# Reshaping a nanobody against AP-4-A phosphorylase

The starting design is a 120-residue nanobody (VHH) with no settled position on its target, AP-4-A phosphorylase from Candidatus Cloacimonadota. Every structure and binding outcome here is a computed prediction, with no affinity measurement behind it.

Target sequence: MKCIFCYISAEKYLAENQYFFVIQDIHPITKGHSLIISKRHTTDFFSLQPEEMIALLDISKIMRNLLDEELHPEAYNLLMNCGSAAHQSIFHFHLHFIPRYHKDGLSLRAINAKLRSISF

Starting nanobody: QVQLVESGGGLVQPGGSLRLSCAASGFTFSVAAMTWVRQAPGKGPEWIAVIHGSGSINRTDSTKGRFTISRDNAKNTLYLQMTSLKPEDTALYYCAKQGVVGYGGGYDYRGPGTQVTVSS

Co-folded model of the target and the binder:
């Protein structure tokens, strides 16, 4: 019944700005796998307002810098599922921020399979 | 290499004020989440406040708004303004940089601390 992203304690935030906060994913696919989550309870990317889109870019750059400095990934996958047909399971905006490392052995297909399997 | 050096502690009378400083180097200060923690003799560490790279602040209720965290990114310096000091505020105060792994970040990067003693 209650949205799990609406009640995340601020002590868990890795970063935050006016419209978003970031936490570590509890089932990380790669080291540093994080979730960018909207403070407003809204469904997906398409329900974001223009001010929120600017803030999303800003906090994404902050997270890239933090992860670059501490974990030195080579690249990132930024993934969102929008709608149940795309396997969205929590209808509160969240963006998977997934660091990638040289020869980490994960295809995009494998990442998608892992995201679909984390439902508990 | 991350370095944090606190200053500004000392002996102060009840009701007095102090401003603690934390000089930081060895990382990109402007994007890092920075915290103040205190530890009284014989007690565990007590988190006081965090300020994120965005400027967003979260702080403990236990100080009842008497302590204000701030940062100066041009000087790579974190501050804690303390007012209406009480004997119960006597502790070793240190700053810490949050990491990006683990909930709430670790305190792996912290300074040696500065002593605050509130006594008549």
């Amino acid at each position: 019944m209650k949205c799990i992203f609406c009640y995340i304690s601020a002590e868990k935030y890795l970063a935050e700005n006016q419209y978003f906060f970031v936490i570590q994913d509890i089932h990380p696919i790669t080291k540093g796998h994080s979730l960018i989550i909207s403070k407003r309870h809204t469904t997906d990317f398409f329900s974001l307002q223009p001010e929120e889109m600017i803030a999303l870019l800003d906090i994404s750059k902050i997270m890239r810098n933090l992860l670059d400095e501490e974990l030195h990934p080579e690249a990132y996958n930024l993934l969102m599922n929008c709608g149940s047909a795309a396997h969205q399971s929590i209808f509160h905006f969240h963006l998977h921020f997934i660091p990638r490392y040289h020869k980490d052995g994960l295809s995009l297909r494998a990442i998608n399979a892992k995201l679909r399997s984390i439902s508990f | 290499q991350v370095q944090l050096v606190e200053s500004g502690g000392g002996l102060v009378q009840p009701g007095g004020s102090l401003r603690l400083s934390c000089a930081a180097s060895g990382f990109t200060f402007s994007v890092a989440a920075m915290t103040w923690v205190r530890q009284a003799p014989g007690k565990g560490p007590e988190w006081i406040a965090v300020i994120h790279g965005s400027g967003s602040i979260n702080r403990t209720d236990s100080t009842k708004g008497r302590f204000t965290i701030s940062r100066d990114n041009a000087k790579n310096t974190l501050y804690l303004q303390m007012t209406s000091l009480k004997p119960e505020d006597t502790a070793l105060y240190y700053c810490a940089k949050q990491g990006v792994v683990g909930y709430g970040g670790g305190y792996d990067y912290r300074g040696p601390g500065t002593q605050v003693t509130v006594s008549s």

Residues are numbered sequentially along each chain, not by an antibody scheme. Each mutant is made from the best design so far, the incumbent, and compared with it.

## K97E

Nanobody K97, at the base of CDR3, becomes glutamate, reversing a charge whose partners cannot yet be assigned. The mutant is predicted to hold the target more loosely than the starting design does, so K97 stays. It has no reliable pose either, which leaves no contacts to explain the loss.

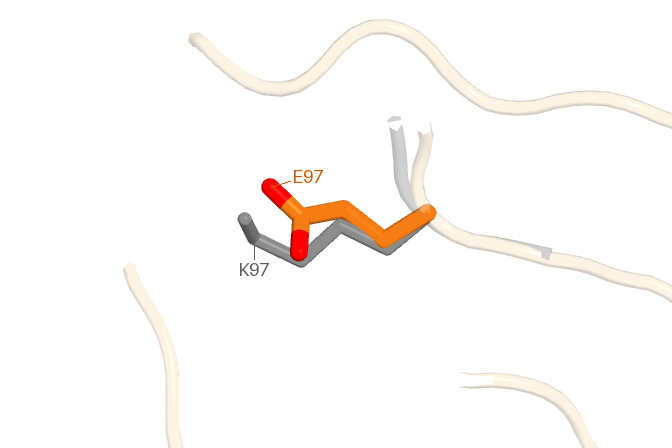
K97E, with the old binder laid onto the new pose, the old side chain gray and the new one orange; target residues, blue in close-ups, are too distant to appear. Dashes in these pictures mark polar contacts in a single prediction; only those that persist from model to model count as bonds in the text.

## V31N

In CDR1, V31, also without assignable partners, becomes asparagine. The computed effect on binding is favorable, and this mutant becomes the incumbent.

A defined pose now emerges, with N31 resting against target I62 and L66 and hydrogen-bonding to target N65. This helical surface mixes hydrocarbon with a polar group, and an amide may fix the loop there through a directional bond that valine cannot make.

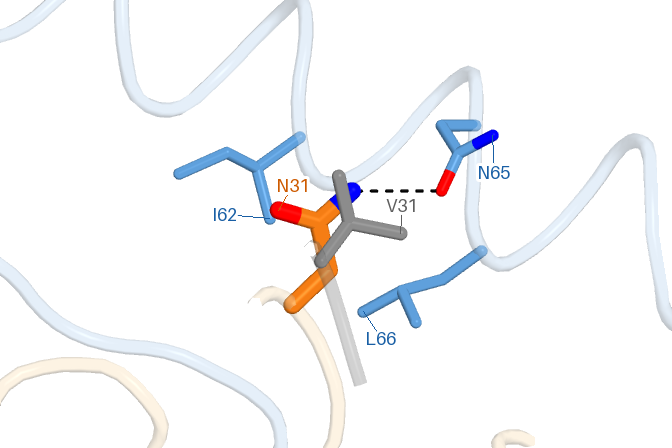
V31N beside target I62, N65 and L66.

## H52N and Q98S

H52 in CDR2, which lies against target Y13 and E16, becomes asparagine. Q98 in CDR3, which hydrogen-bonds to the backbone of target Y13, becomes serine. Predicted binding deteriorates sharply, and both substitutions are dropped.

The nanobody can no longer be placed reliably. Shrinking both side chains around Y13 probably removes support for the pose, though their effects cannot be separated.

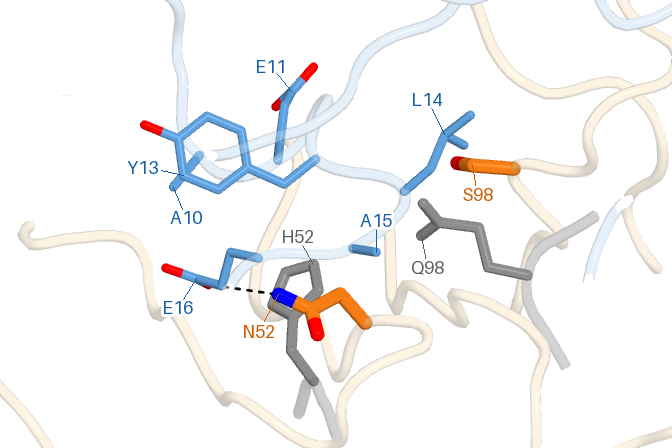
H52N and Q98S with target A10, E11 and Y13 through E16.

## T28H and S56N

T28 in CDR1 becomes histidine, and S56 in CDR2 becomes asparagine. The threonine hydrogen-bonds to target E69 through both side chain and backbone, while the serine touches target E16. The computed outlook for binding is negative, so the incumbent stands.

H28 keeps only the backbone bond, and N56 touches target N17 as well as E16. The lost hydroxyl bond may outweigh that added contact, but this pair does not isolate it.

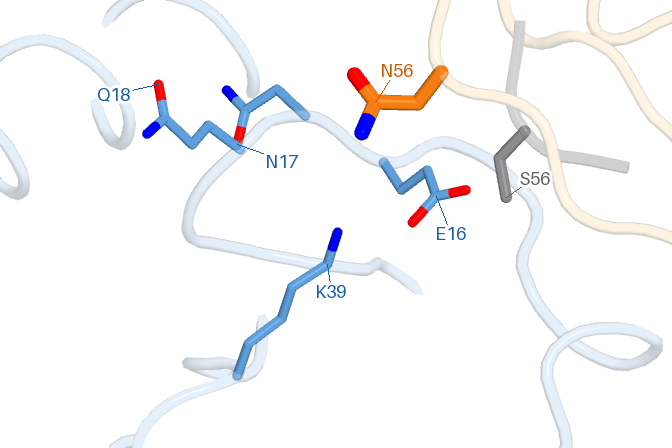
S56N with target E16, N17, Q18 and K39.

## Q98K

Nanobody Q98, bonded to the backbone of target Y13, now becomes lysine. The mutant is expected to grip the target more tightly than the incumbent does, and K98 is carried forward.

The lysine hydrogen-bonds to the backbone of target E11, and farther along CDR3, Y103 comes to rest on target I26. A long, positive donor plausibly suits a backbone carbonyl on an acidic residue, although the contact gained elsewhere may also contribute.

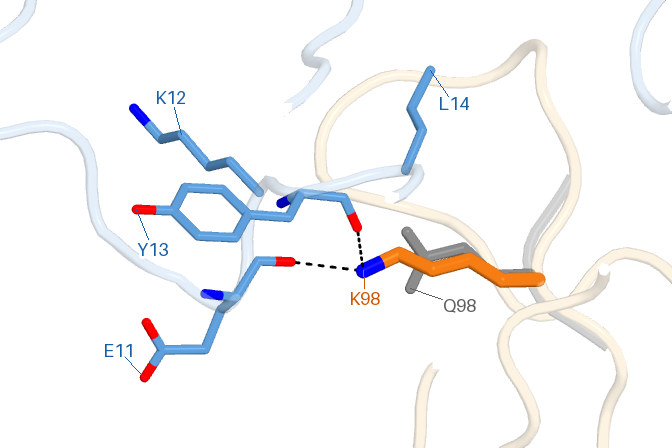
Q98K beside target E11, K12, Y13 and L14.

## K97R and V101D

In CDR3, K97 becomes arginine and V101 becomes aspartate. The lysine forms a salt bridge with target E70, and the valine lies against target K31 and L71. The modelled effect on binding is detrimental, and neither is kept.

On paper the contacts look attractive. R97 retains the bridge, while D101 keeps the valine's neighbors and adds a salt bridge to target K31 and a backbone hydrogen bond to target Q24. Nanobody H52 also reaches target A15, and nanobody N58 bonds to target E16. However, nanobody N31 loses target I62 and N65, and nanobody S56 loses a hydrogen bond to E16. Those losses, or the cost of putting a carboxylate against leucine, may outweigh the gains.

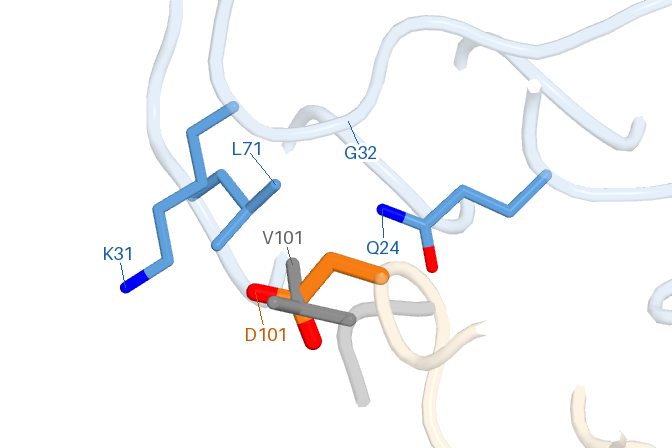
V101D among target Q24, K31, G32 and L71.

## H52F

Nanobody H52, against target Y13 and E16, becomes phenylalanine. Predicted binding holds steady, so the incumbent keeps its histidine.

The new ring spreads across target Y13, L14, A15 and E16, and nanobody S54 meets target N17. Meanwhile nanobody N31 parts from target I62 and N65, and nanobody S56 loses its bond to E16. Broader local packing seems to be offset elsewhere.

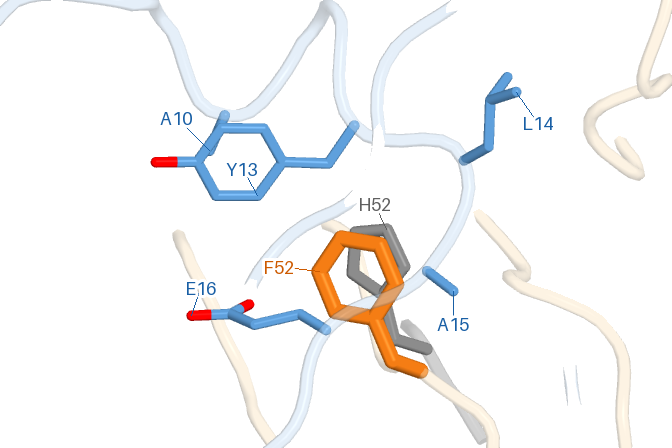
H52F with target A10 and Y13 through E16.

## V100K

V100 in CDR3 becomes lysine. The valine nestles among target L66, L67, E70 and L71, with its backbone hydrogen-bonded to E70. The predicted outlook for binding is strongly negative, and V100 stays.

No dependable pose survives. This leucine-rich patch probably suits a compact hydrophobic group and cannot accommodate a long, charged one, even with a glutamate nearby.

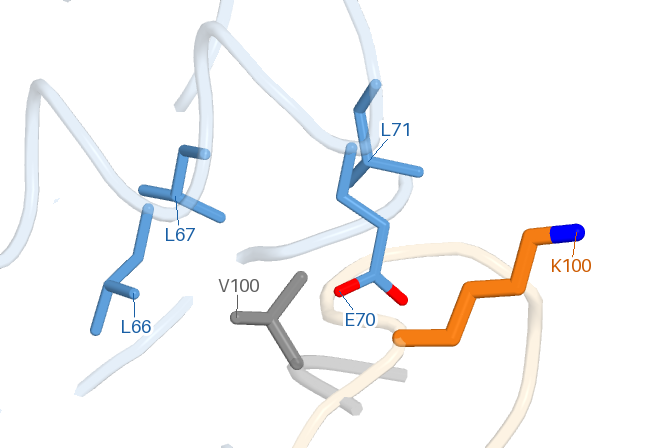
V100K laid onto the earlier design's pose, with target L66, L67, E70 and L71.

## S56R and Y103R

Arginine replaces both nanobody S56, which touches and hydrogen-bonds to target E16, and nanobody Y103, which leans on target I26. The mutant is predicted to hold on more tightly than the incumbent, and both substitutions are carried forward.

The local contacts do not explain why. R56 touches E16 without the hydrogen bond and sits near the like charge of target K39, while R103 only grazes target Q24 and I26. Nanobody T28 does gain a hydrogen bond to target N65, so a small shift in seating may help, but neither arginine can be credited alone.

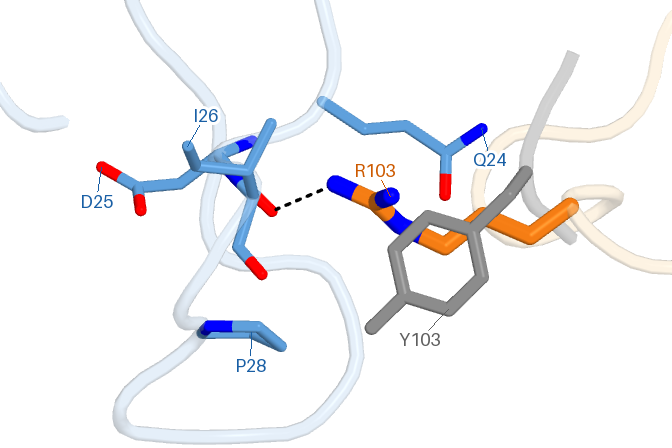
Y103R with target Q24, D25, I26 and P28.

## H52F alongside R56 and R103

Phenylalanine again replaces nanobody H52, which still lies against target Y13 and E16 in the arginine-bearing incumbent. The computed effect on binding is favorable, and F52 is adopted.

Its partners are the same as the histidine's, so the less polar ring may simply fit better against the tyrosine and the glutamate's methylene groups. The earlier neutral result suggests that this benefit depends on the surrounding sequence.

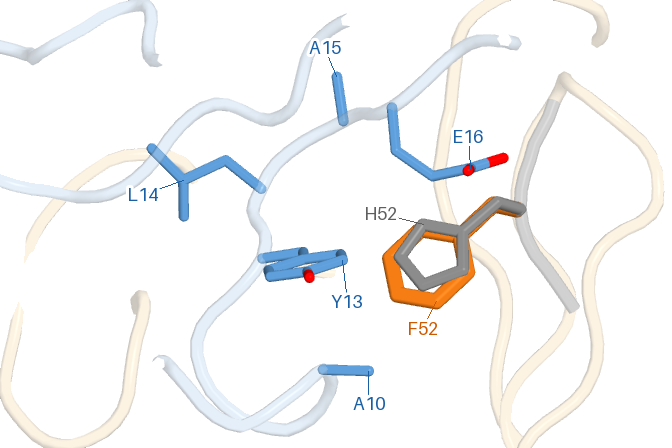
H52F beside target A10, Y13, L14, A15 and E16.

## Y109E

Y109 in CDR3, which rests against target E70, becomes glutamate. Modelled binding deteriorates, and the tyrosine stays.

E109 finds no lasting partner, and nanobody N31 loses target I62 and N65. The substitution removes an aromatic surface and introduces a charge that E70 would probably repel.

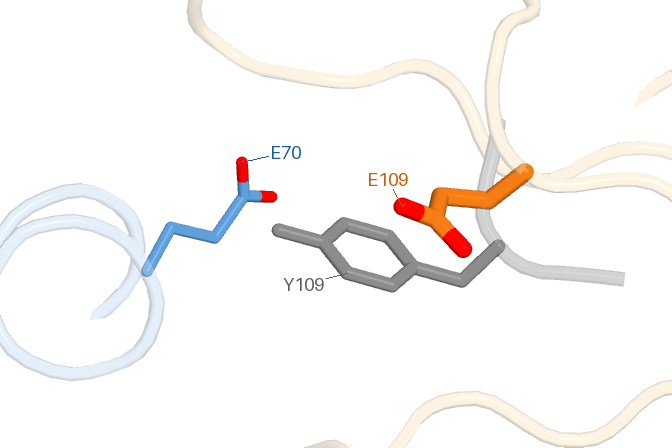
Y109E with target E70.

## N58Q

N58 in CDR2, which only brushes target A10, is lengthened to glutamine. The outlook for binding is computed to be neutral, and the incumbent is unchanged.

Q58 skims target A10 and E11. At the rim of the interface, an extra methylene apparently makes little difference.

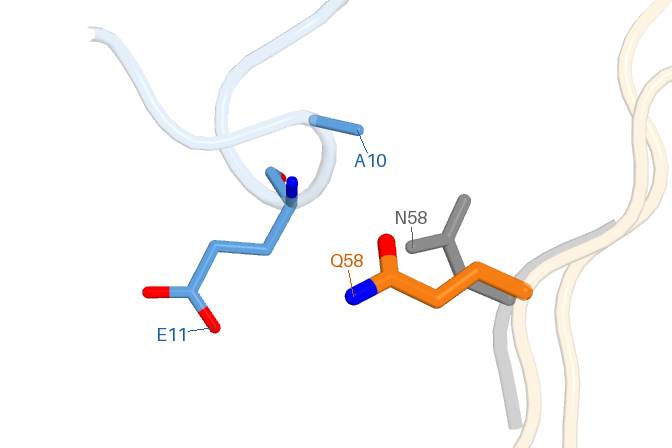
N58Q near target A10 and E11.

## K98N

Nanobody K98, which in this incumbent hydrogen-bonds to the backbones of target E11 and Y13, becomes asparagine. The mutant is expected to hold the target far more loosely, so K98 is retained.

N98 keeps only the Y13 bond. Nanobody W47 picks up target E11, but nanobody N31 loses target I62 and N65, and nanobody S54 no longer packs against target E16. As with the original glutamine, a neutral amide seems a poor substitute for lysine's reach and charge.

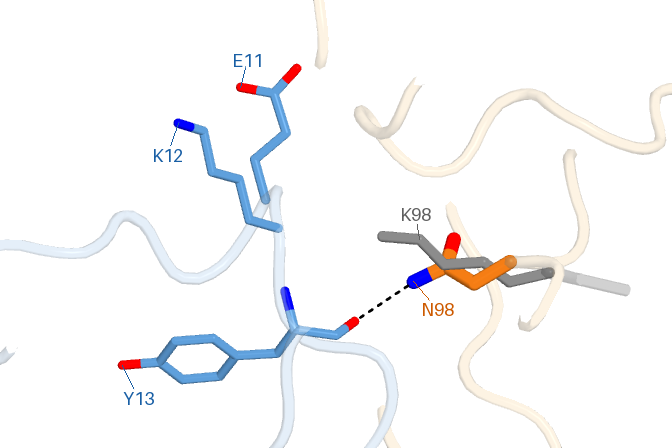
K98N beside target E11, K12 and Y13.

## S54D and K98Y

S54 in CDR2, which touches and hydrogen-bonds to target E16, becomes aspartate. Nanobody K98, bonded to the target backbone at E11 and Y13, becomes tyrosine. The predicted effect on binding is severely detrimental, and both are discarded.

The pose becomes undefined. Aspartate could repel E16, and a bulky ring is unlikely to reproduce the lysine's bonds, so either or both may be responsible.

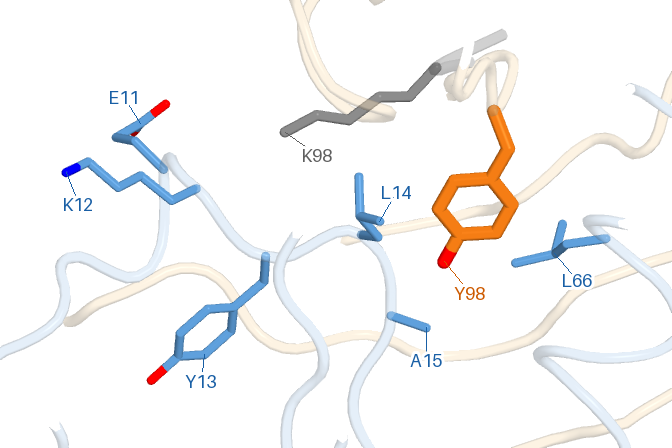
K98Y with target E11 through A15 and L66.

## T28H

Histidine replaces nanobody T28, this time alone. The threonine now hydrogen-bonds to target N65 and E69, with a backbone bond to E69 as well. Computed binding falls steeply, and T28 stays.

H28 retains just the backbone bond. Nearby, nanobody N31 loses target I62, N65 and L66, although nanobody W47 gains contact with target E11. The small hydroxyl-bearing side chain appears to help seat CDR1 on the helix.

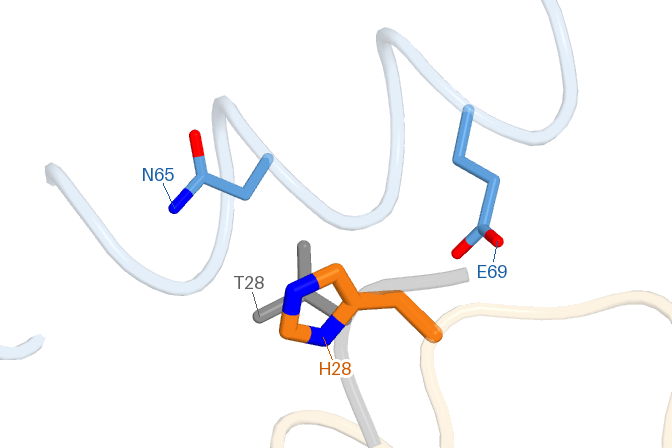
T28H with target N65 and E69.

## T28K

The same nanobody threonine, bonded to target N65 and E69, becomes lysine. The modelled outlook for binding is strongly negative, and the incumbent stands.

Again only the backbone bond to E69 remains, and nanobody N31 loses its bond to target N65. No salt bridge to E69 appears. Like histidine, lysine probably lacks the short-range geometry that threonine offers.

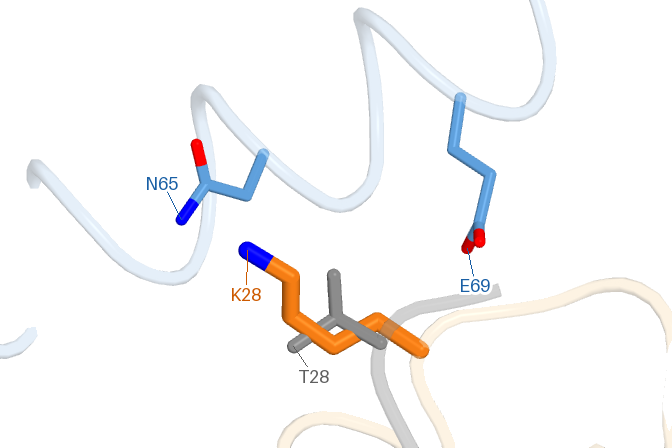
T28K with target N65 and E69.

## V100K alongside F52, R56 and R103

Lysine again replaces nanobody V100, still lodged among target L66, L67, E70 and L71 and bonded through its backbone to E70. The predicted hold on the target is far weaker than the incumbent's, so valine is kept.

Once more the pose cannot be resolved. The same result in both backgrounds strengthens the inference that this patch needs a compact, nonpolar partner.

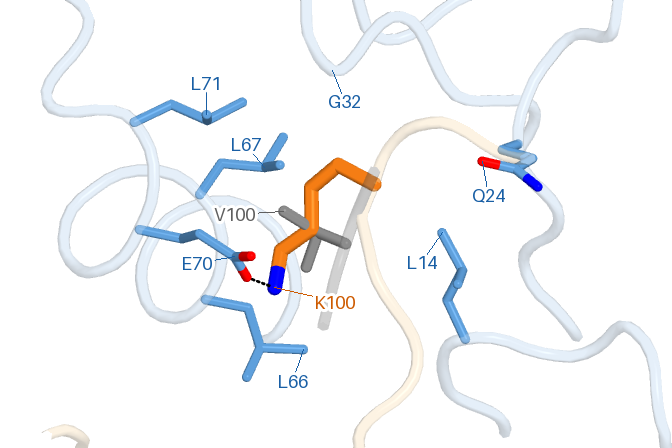
V100K with target L14, Q24, G32, L66, L67, E70 and L71.

## G102T

G102 in CDR3, whose backbone hydrogen-bonds to target Q24, becomes threonine. The computed effect on binding is neutral, and glycine remains.

T102 keeps that bond and adds a side-chain bond to Q24, as does the backbone of nanobody R103 with a bond of its own. These may do little more than replace hydrogen bonds to water.

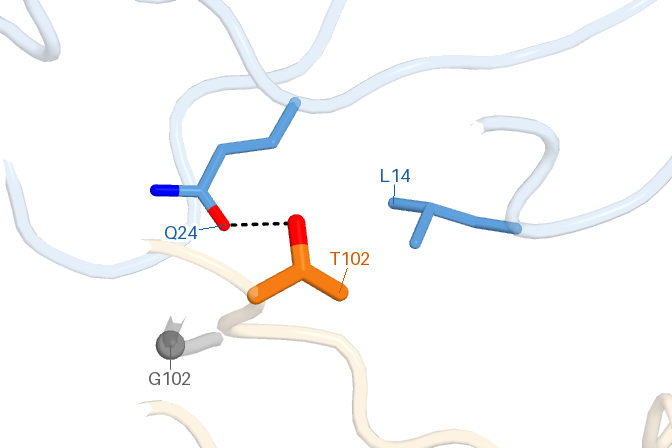
G102T beside target L14 and Q24.

## A32Y

A32 in CDR1, in glancing contact with target L66, becomes tyrosine. Predicted binding deteriorates, and the substitution is dropped.

Y32 lies against target L66, E69 and E70 and hydrogen-bonds to both glutamates, while nanobody W47 meets target E11. Yet nanobody N31 loses target I62 and N65, and nanobody S54 loses its packing against target E16. The large ring probably wins its contacts by displacing established ones.

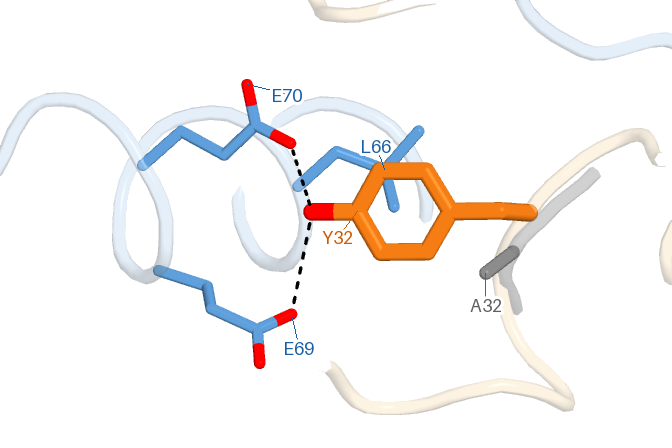
A32Y with target L66, E69 and E70.

## The final design

The best design carries V31N, H52F, S56R, Q98K and Y103R. It is predicted to bind far better than the start, and its interface is modelled with confidence.

Final nanobody: QVQLVESGGGLVQPGGSLRLSCAASGFTFSNAAMTWVRQAPGKGPEWIAVIFGSGRINRTDSTKGRFTISRDNAKNTLYLQMTSLKPEDTALYYCAKKGVVGRGGGYDYRGPGTQVTVSS

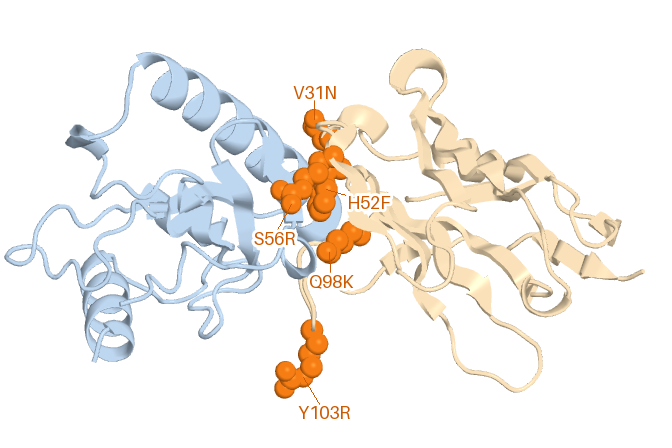
The whole final complex, with the target pale blue, the nanobody pale orange and the side chains that differ from the start as orange spheres.

## What this target wants from a binder

The predictions favor a binder that spans the target's helical surface from I62 to L71 and its stretch from E11 to E16. On the helix, they favor a compact hydrophobe at nanobody position 100 among the leucines, a small hydroxyl at 28 for target N65 and E69, and an amide at 31 for target N65. Target E70 is met by the positive charge of nanobody K97 and the ring of nanobody Y109, while nanobody V101 offers a nonpolar surface to target K31 and L71.

Along the other stretch, the models prefer lysine at nanobody position 98 to reach the target backbone. Phenylalanine at 52 suits target Y13 and E16, but gains only once the arginines at nanobody 56 and 103 are present, and those are supported only as a pair. Nanobody S54 supplies a hydroxyl to target E16, though it is never varied alone. The substitutions tried at nanobody 58 and 102 make little predicted difference.

The predictions argue against lysine at nanobody position 100, large side chains at 28 or 32, neutral amides at 98, and glutamate at 97 or 109. They also discourage judging a substitution by its new contacts alone, since several mutants add bonds locally while pulling nanobody N31 from its partners on the helix, and none of those improves predicted binding.